Substitutions in a nanobody designed against TsaE

The target was TsaE, a bacterial protein that helps make the threonylcarbamoyladenosine modification of tRNA, here from a member of the FCB group. The site comprised one face of a helix near the N-terminus and a neighboring strand near the C-terminus.

Target sequence: MIDQVALEKLASRIACRMGPGSRLFLSGDLGSGKSVFARAVLRELGVSGCIPSPSYIVDAVYFVPDLEIHHIDLYRLKGIPDEMEFYGIHAALQSDAAIIVEWAERLDSVILKTGIFVRISFTDNPIMREVEIDDRSLAGN

The starting binder was a nanobody of 115 residues: QVQLQESGGGLVQAGGSLRLSCAVSGITFSLWDFYWYRQAPGKQRELVAIILDDGITAYADSAKGRFTISRDNTKNTVYLQMDNLKPEDTAVYYCNAPYERGDYWGQGTQVTVSS

Predicted structure:
Amino acid sequence: MIDQVALEKLASRIACRMGPGSRLFLSGDLGSGKSVFARAVLRELGVSGCIPSPSYIVDAVYFVPDLEIHHIDLYRLKGIPDEMEFYGIHAALQSDAAIIVEWAERLDSVILKTGIFVRISFTDNPIMREVEIDDRSLAGN
Amino acid sequence: QVQLQESGGGLVQAGGSLRLSCAVSGITFSLWDFYWYRQAPGKQRELVAIILDDGITAYADSAKGRFTISRDNTKNTVYLQMDNLKPEDTAVYYCNAPYERGDYWGQGTQVTVSS
């Protein structure tokens, strides 16, 4: 269990390992801390200024030195193929960009095989969260 | 030169426990985060646990509630206590020290859990 300050620190440390081709998939219920986590990652990668939620536009694109970053929020989508094509999500996932996806559980499981997976859950303590991290981006032999 | 050396692996029956150690040299240990990864035959290397420089920890879903990562800054050593082991935990376990454009890795220690 961790509070918001610890969640943001963990996010910043994960971001230090991200670069071109990195995929970060965030899951958890509404208000669990996905956007807090995502913003901390974007800040560490060099994004400055206001970072509004991309829930309406689906894909917010940021450019920092030597890195294109996509912040994708699937909250409003059903995750069906027509939506993925319409919003260019498959094209983004094929690119060299760093990609952060909120509500990633709405993606096809085939897409969710490689990358960093973070699930943020509520606890009985309203200021504390449970965080689970699976990193499948550092392939071995 | 940075070195990470894992130890404490071996054969254990299901339900048993092991404690892995990772001895670290060549860096200022107290300033670094450490990770445990594992790789089963024919599978991708996967994260097991994280410990930050200040003791913040996080776990993979498969490790949560059974495994405990810890660090001893006086001995420059990272530990992974593994309890209630299952055959699915059979893998080579690697200690990892993240670095911005690359990581330091140990050679790994084999853990084998028999049914």

Residues were numbered sequentially along each chain, with no antibody numbering scheme. All structures and binding effects described here were computed, and would need to be confirmed by experiment.

In the starting model, the target's helix presented Lys9, Arg13 and Arg17 to the binder, while its strand presented Ile133 among several acidic residues. Each design made one substitution in the best binder so far, called the incumbent, and was compared with it.

With Ile56 to Asp, in CDR2, the predicted hold of the binder on the target loosened. Isoleucine had rested against the target's Ala6, whereas the aspartate variant could not be placed reliably on the target. A small nonpolar neighbor offers a carboxylate no compensation for shedding water, which may explain the loss.

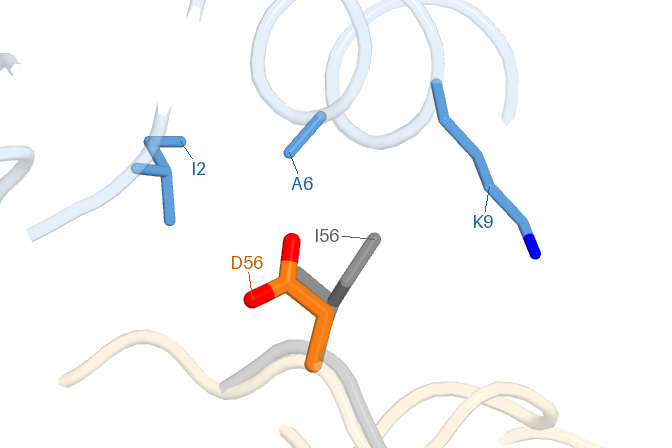
Ile56 to Asp, overlaid on the earlier pose near target Ile2, Ala6 and Lys9, with the old side chain gray, the new one orange and target residues blue. The close-ups each come from a single predicted structure, whose polar contacts are dashed; the text counts only contacts that most of the models share.

The Tyr35 to Asp variant, altered in CDR1, was predicted to engage the target less strongly than the incumbent did. The tyrosine had lain against the target's Arg17, and without it the binding geometry became uncertain. Although aspartate complements arginine in charge, it was probably too short to replace the broad surface of the ring.

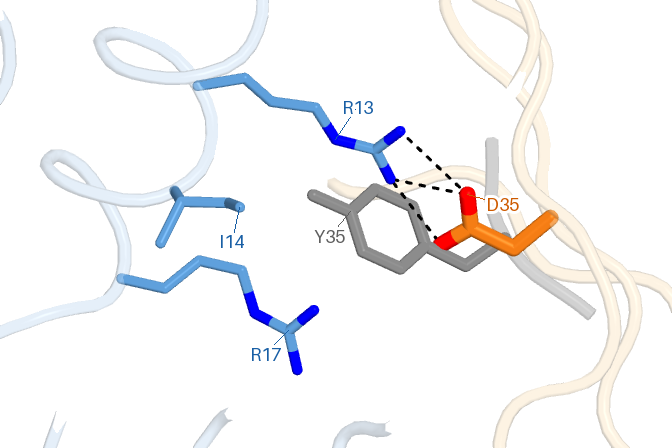
Tyr35 to Asp, with target Arg13, Ile14 and Arg17.

For the Tyr59 to Ile variant, in CDR2, the computed affinity declined. The backbone of Tyr59 had formed a hydrogen bond with the backbone of the target's Ile133, and no dependable complex emerged after the change. Isoleucine can make the same bond, so the contacts did not explain the result.

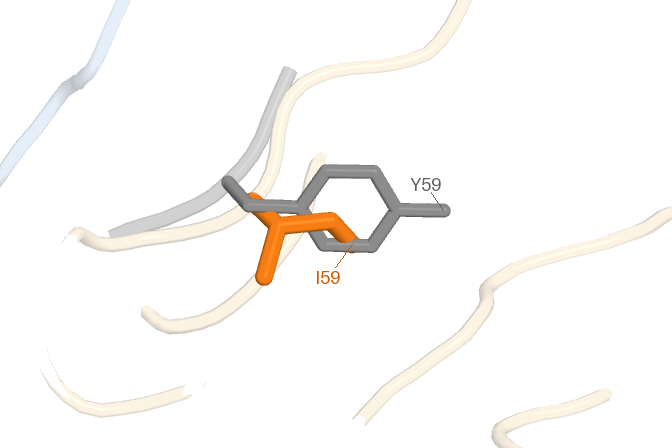
Tyr59 to Ile, overlaid on the earlier pose, with no target residue close enough to draw.

The substitution Tyr59 to Leu was judged destabilizing for binding in the model. Again the pairing with target Ile133 gave way to an uncertain placement. Leucine branches farther from the backbone than isoleucine does, so branching at the beta carbon could not account for both results. The starting binder remained the incumbent.

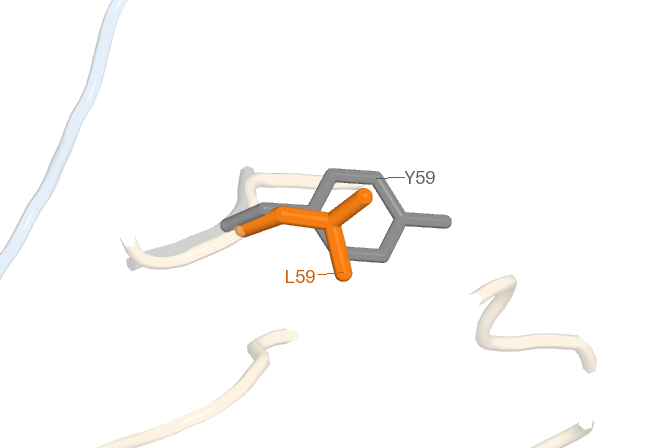
Tyr59 to Leu, superimposed on the earlier pose, with no target residue near enough to show.

With Trp32 to Tyr, in CDR1, the modelled hold on the target tightened. Neither ring touched the target consistently, and elsewhere the binder's Lys64 lost its close packing against target Glu130. The smaller ring may have suited the loop better, but the contacts offered no explanation. This design became the incumbent.

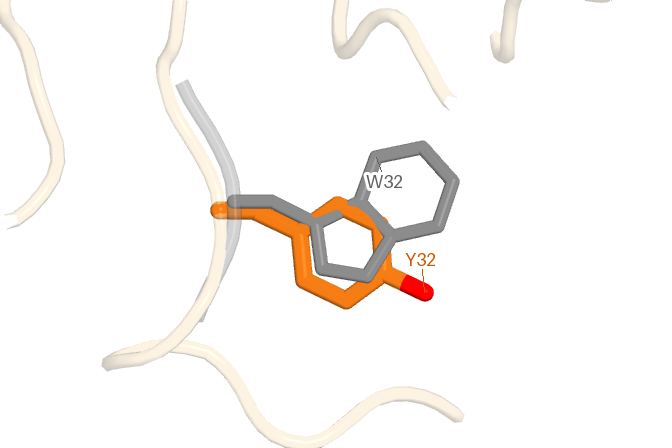
Trp32 to Tyr, with no target residue within drawing range.

The Leu52 to Met variant, in CDR2, was expected to engage the target far less strongly than the incumbent did. Leucine had nestled among Lys9, Leu10 and Arg13 of the target helix, while the methionine variant found no well-defined position. Both side chains are hydrophobic, suggesting that the compact, branched shape of leucine mattered.

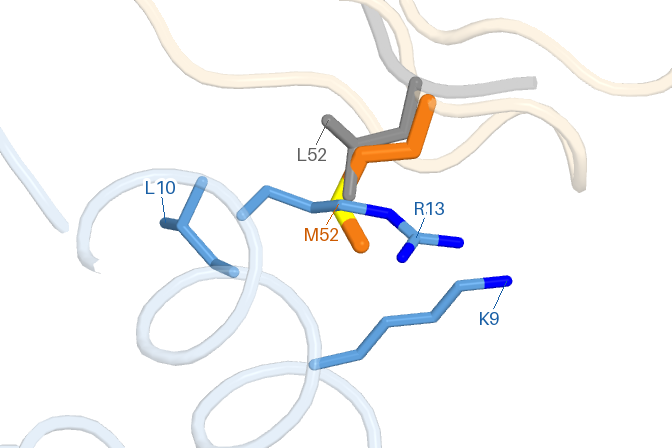
Leu52 to Met, with target Lys9, Leu10 and Arg13.

For the Ile56 to Trp variant, the predicted affinity fell sharply. In the incumbent, Ile56 touched both Ala6 and Lys9 of the target, but with tryptophan the docking was unreliable. Taken with the aspartate result, this suggested a space suited to a nonpolar side chain of moderate size.

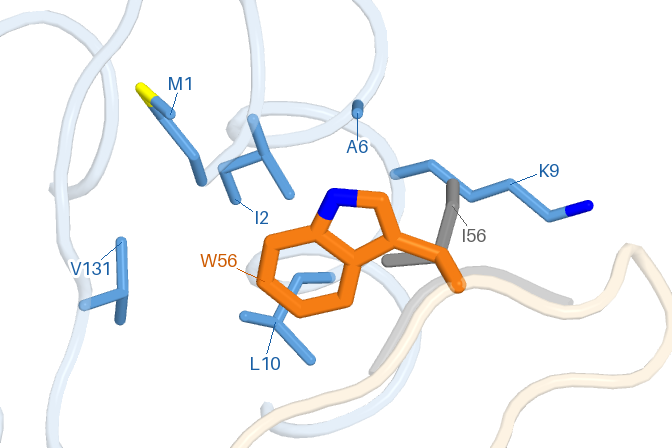
Ile56 to Trp, overlaid on the earlier pose, with target residues including Ala6, Lys9 and Leu10.

The substitution Leu52 to Glu was computed to be strongly destabilizing for binding. No trustworthy arrangement replaced the leucine's contacts with target Lys9, Leu10 and Arg13. Despite the positive charges nearby, the position probably called for a close fit against Leu10 and the hydrocarbon stems of the basic residues, which neither glutamate nor methionine reproduced.

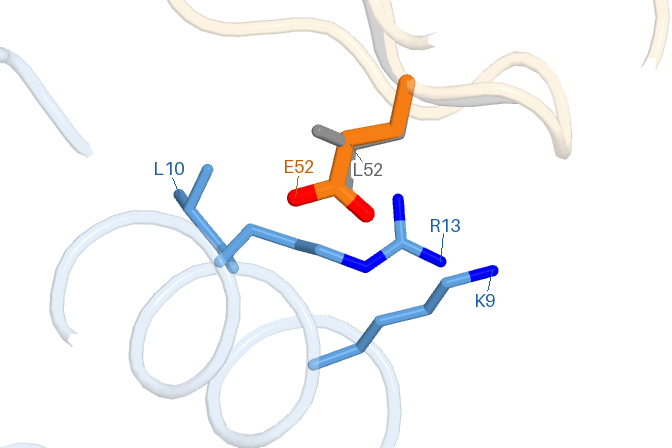
Leu52 to Glu, superimposed on the earlier pose beside target Lys9, Leu10 and Arg13.

With Asp53 to Thr, in CDR2, the predicted hold loosened greatly. Aspartate had formed salt bridges with the target's Lys9 and Arg13, and the threonine variant lacked a convincing binding mode. A neutral hydroxyl cannot balance those charges, so this acid appeared to be an anchor. The incumbent still differed from the start only by Tyr32.

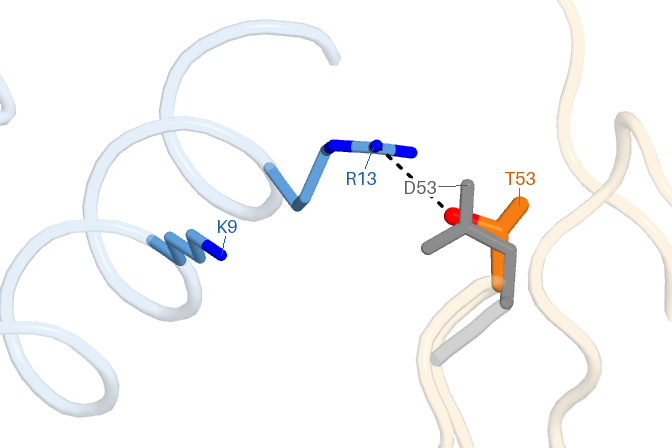
Asp53 to Thr, with target Lys9 and Arg13.

The Gly102 to Arg variant, in CDR3, engaged the target far more strongly in the prediction than the incumbent did. Neither residue made a persistent contact with the target, leaving the cause unresolved. Replacing glycine restricts a backbone, and one possibility was that this steadied the loop. The design became the incumbent, carrying Tyr32 and Arg102.

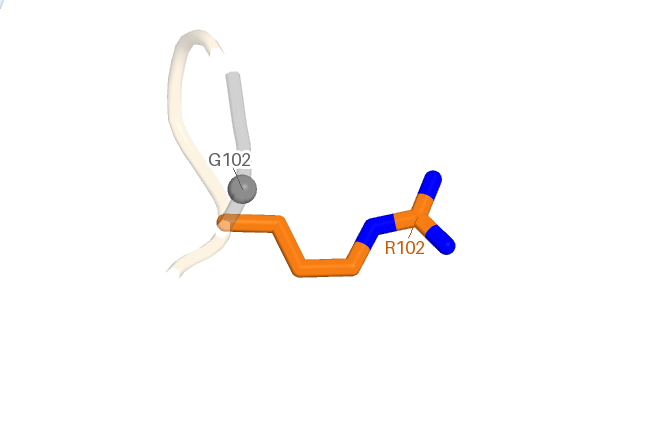
Gly102 to Arg, with no target residue close enough to appear.

For the Tyr59 to Gly variant, the computed affinity held roughly steady. Glycine preserved the backbone hydrogen bond with target Ile133, although the binder's Lys64 no longer lay against target Glu132. The ring therefore seemed dispensable in this background. Isoleucine and leucine, tested in the starting binder, may have disturbed the local structure in a way glycine did not. The incumbent kept its tyrosine.

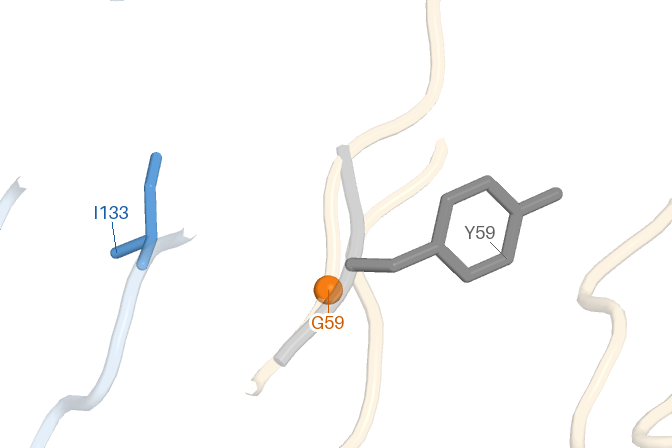
Tyr59 to Gly, with target Ile133.

The substitution Pro98 to Leu, in CDR3, was predicted to be strongly stabilizing for binding. Leucine lay against the target's Arg17, as proline had, but the surrounding contacts shifted. The binder's Arg101 now touched target Cys16 and hydrogen bonded to the backbone of Met18, and the binder's Asp61 gained a backbone hydrogen bond with target Asp134.

In exchange, the binder's Asp103 lost its salt bridge with Arg17, and its Ile56 lost contact with Lys9. Removing the proline ring may have freed CDR3 to settle against the end of the target helix. Leu98 joined Tyr32 and Arg102 in the new incumbent.

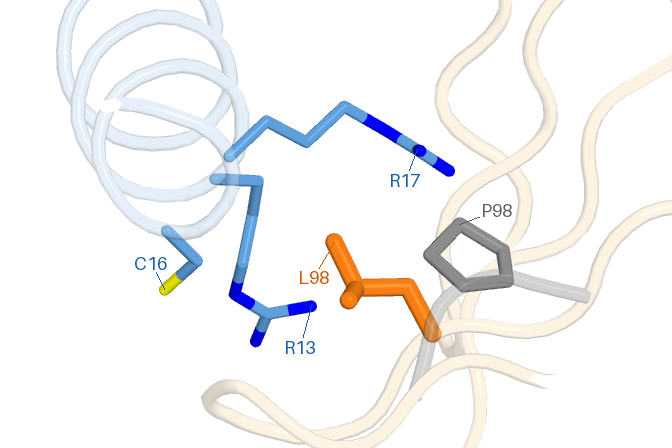
Pro98 to Leu, with target Arg13, Cys16 and Arg17.

With Ile50 to Tyr, in CDR2, the modelled hold became much looser. Isoleucine had contacted Leu10 on the target's helix and Ile133 on its strand, whereas the variant could not be docked with any certainty. The larger ring and its hydroxyl probably fitted poorly into this hydrophobic junction.

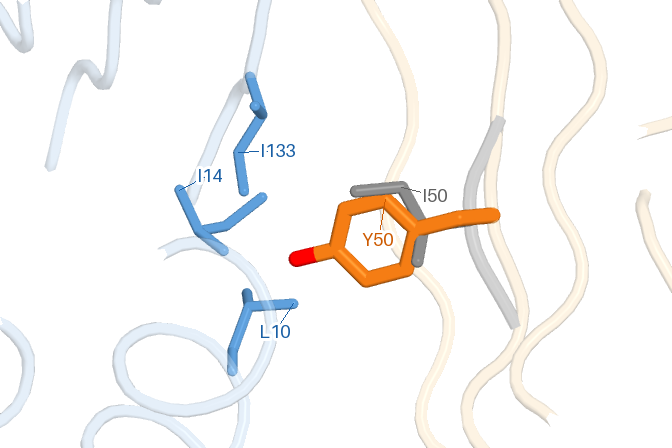
Ile50 to Tyr, overlaid on the earlier pose near target Leu10, Ile14 and Ile133.

The Ala58 to Ile variant, in CDR2, was predicted to engage the target less strongly than the incumbent did. Isoleucine kept alanine's contacts with target Leu10 and Ile133 and also reached Val131 and Glu132, while the salt bridge from binder Asp103 to Arg17 returned. However, the binder's Ile50 parted from Ile133, and its Leu52 from Leu10 and Arg13. The added bulk apparently made contacts at the expense of its neighbors.

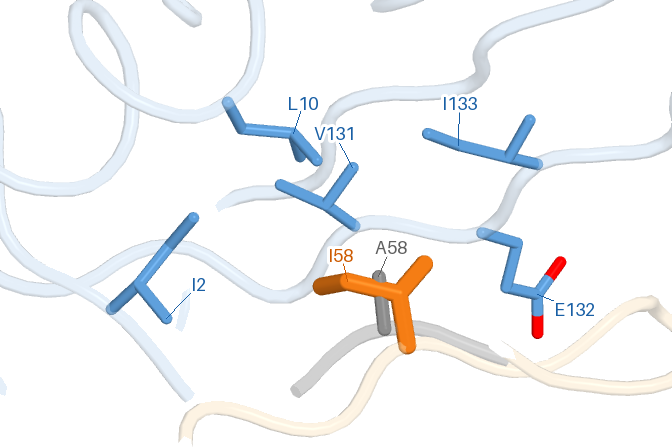
Ala58 to Ile, with target Ile2, Leu10, Val131, Glu132 and Ile133.

For the Asp54 to Glu variant, in CDR2, the expected affinity declined. Glutamate retained the salt bridge with target Lys9 but lost aspartate's snug contact with that residue, which the binder's Ile56 now touched again. Since the charge was conserved, the longer and more flexible side chain was the likely liability. Asp54 was retained.

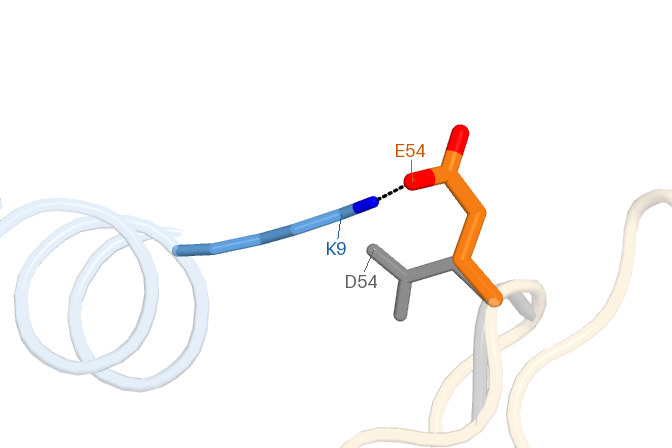
Asp54 to Glu, with target Lys9.

The best design overall combined Trp32 to Tyr, Gly102 to Arg and Pro98 to Leu. It was predicted to bind far better than the starting nanobody, and its interface was modelled with confidence.

Final sequence: QVQLQESGGGLVQAGGSLRLSCAVSGITFSLYDFYWYRQAPGKQRELVAIILDDGITAYADSAKGRFTISRDNTKNTVYLQMDNLKPEDTAVYYCNALYERRDYWGQGTQVTVSS

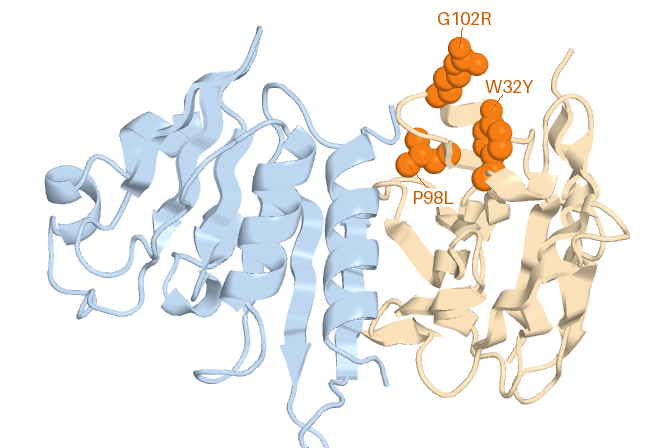
The whole final complex, with the target pale blue, the binder pale orange and the side chains that differ from the start as orange spheres.

Against this target, the predictions favored a close-fitting nonpolar patch bordered by short acids. The binder's Ile50, Leu52, Ile56 and Ala58 together covered the target's Ala6, Leu10 and Ile133, while its Asp53 and Asp54 met Lys9, with Asp53 also reaching Arg13. Target Arg17 was best served by the ring of Tyr35 and by leucine at position 98. Along the target strand, binder position 59 contributed a backbone hydrogen bond, with tyrosine or glycine acceptable. Tyr32 and Arg102 were favored without steady target contact, for reasons that remained unclear.

The predictions argued against extra bulk at binder positions 50, 56 and 58, methionine at 52, and isoleucine or leucine at 59. They also disfavored neutralizing Asp53, lengthening Asp54, and placing acids at 35, 52 or 56, where the shape of the existing side chain appeared to matter more than the positive charge nearby.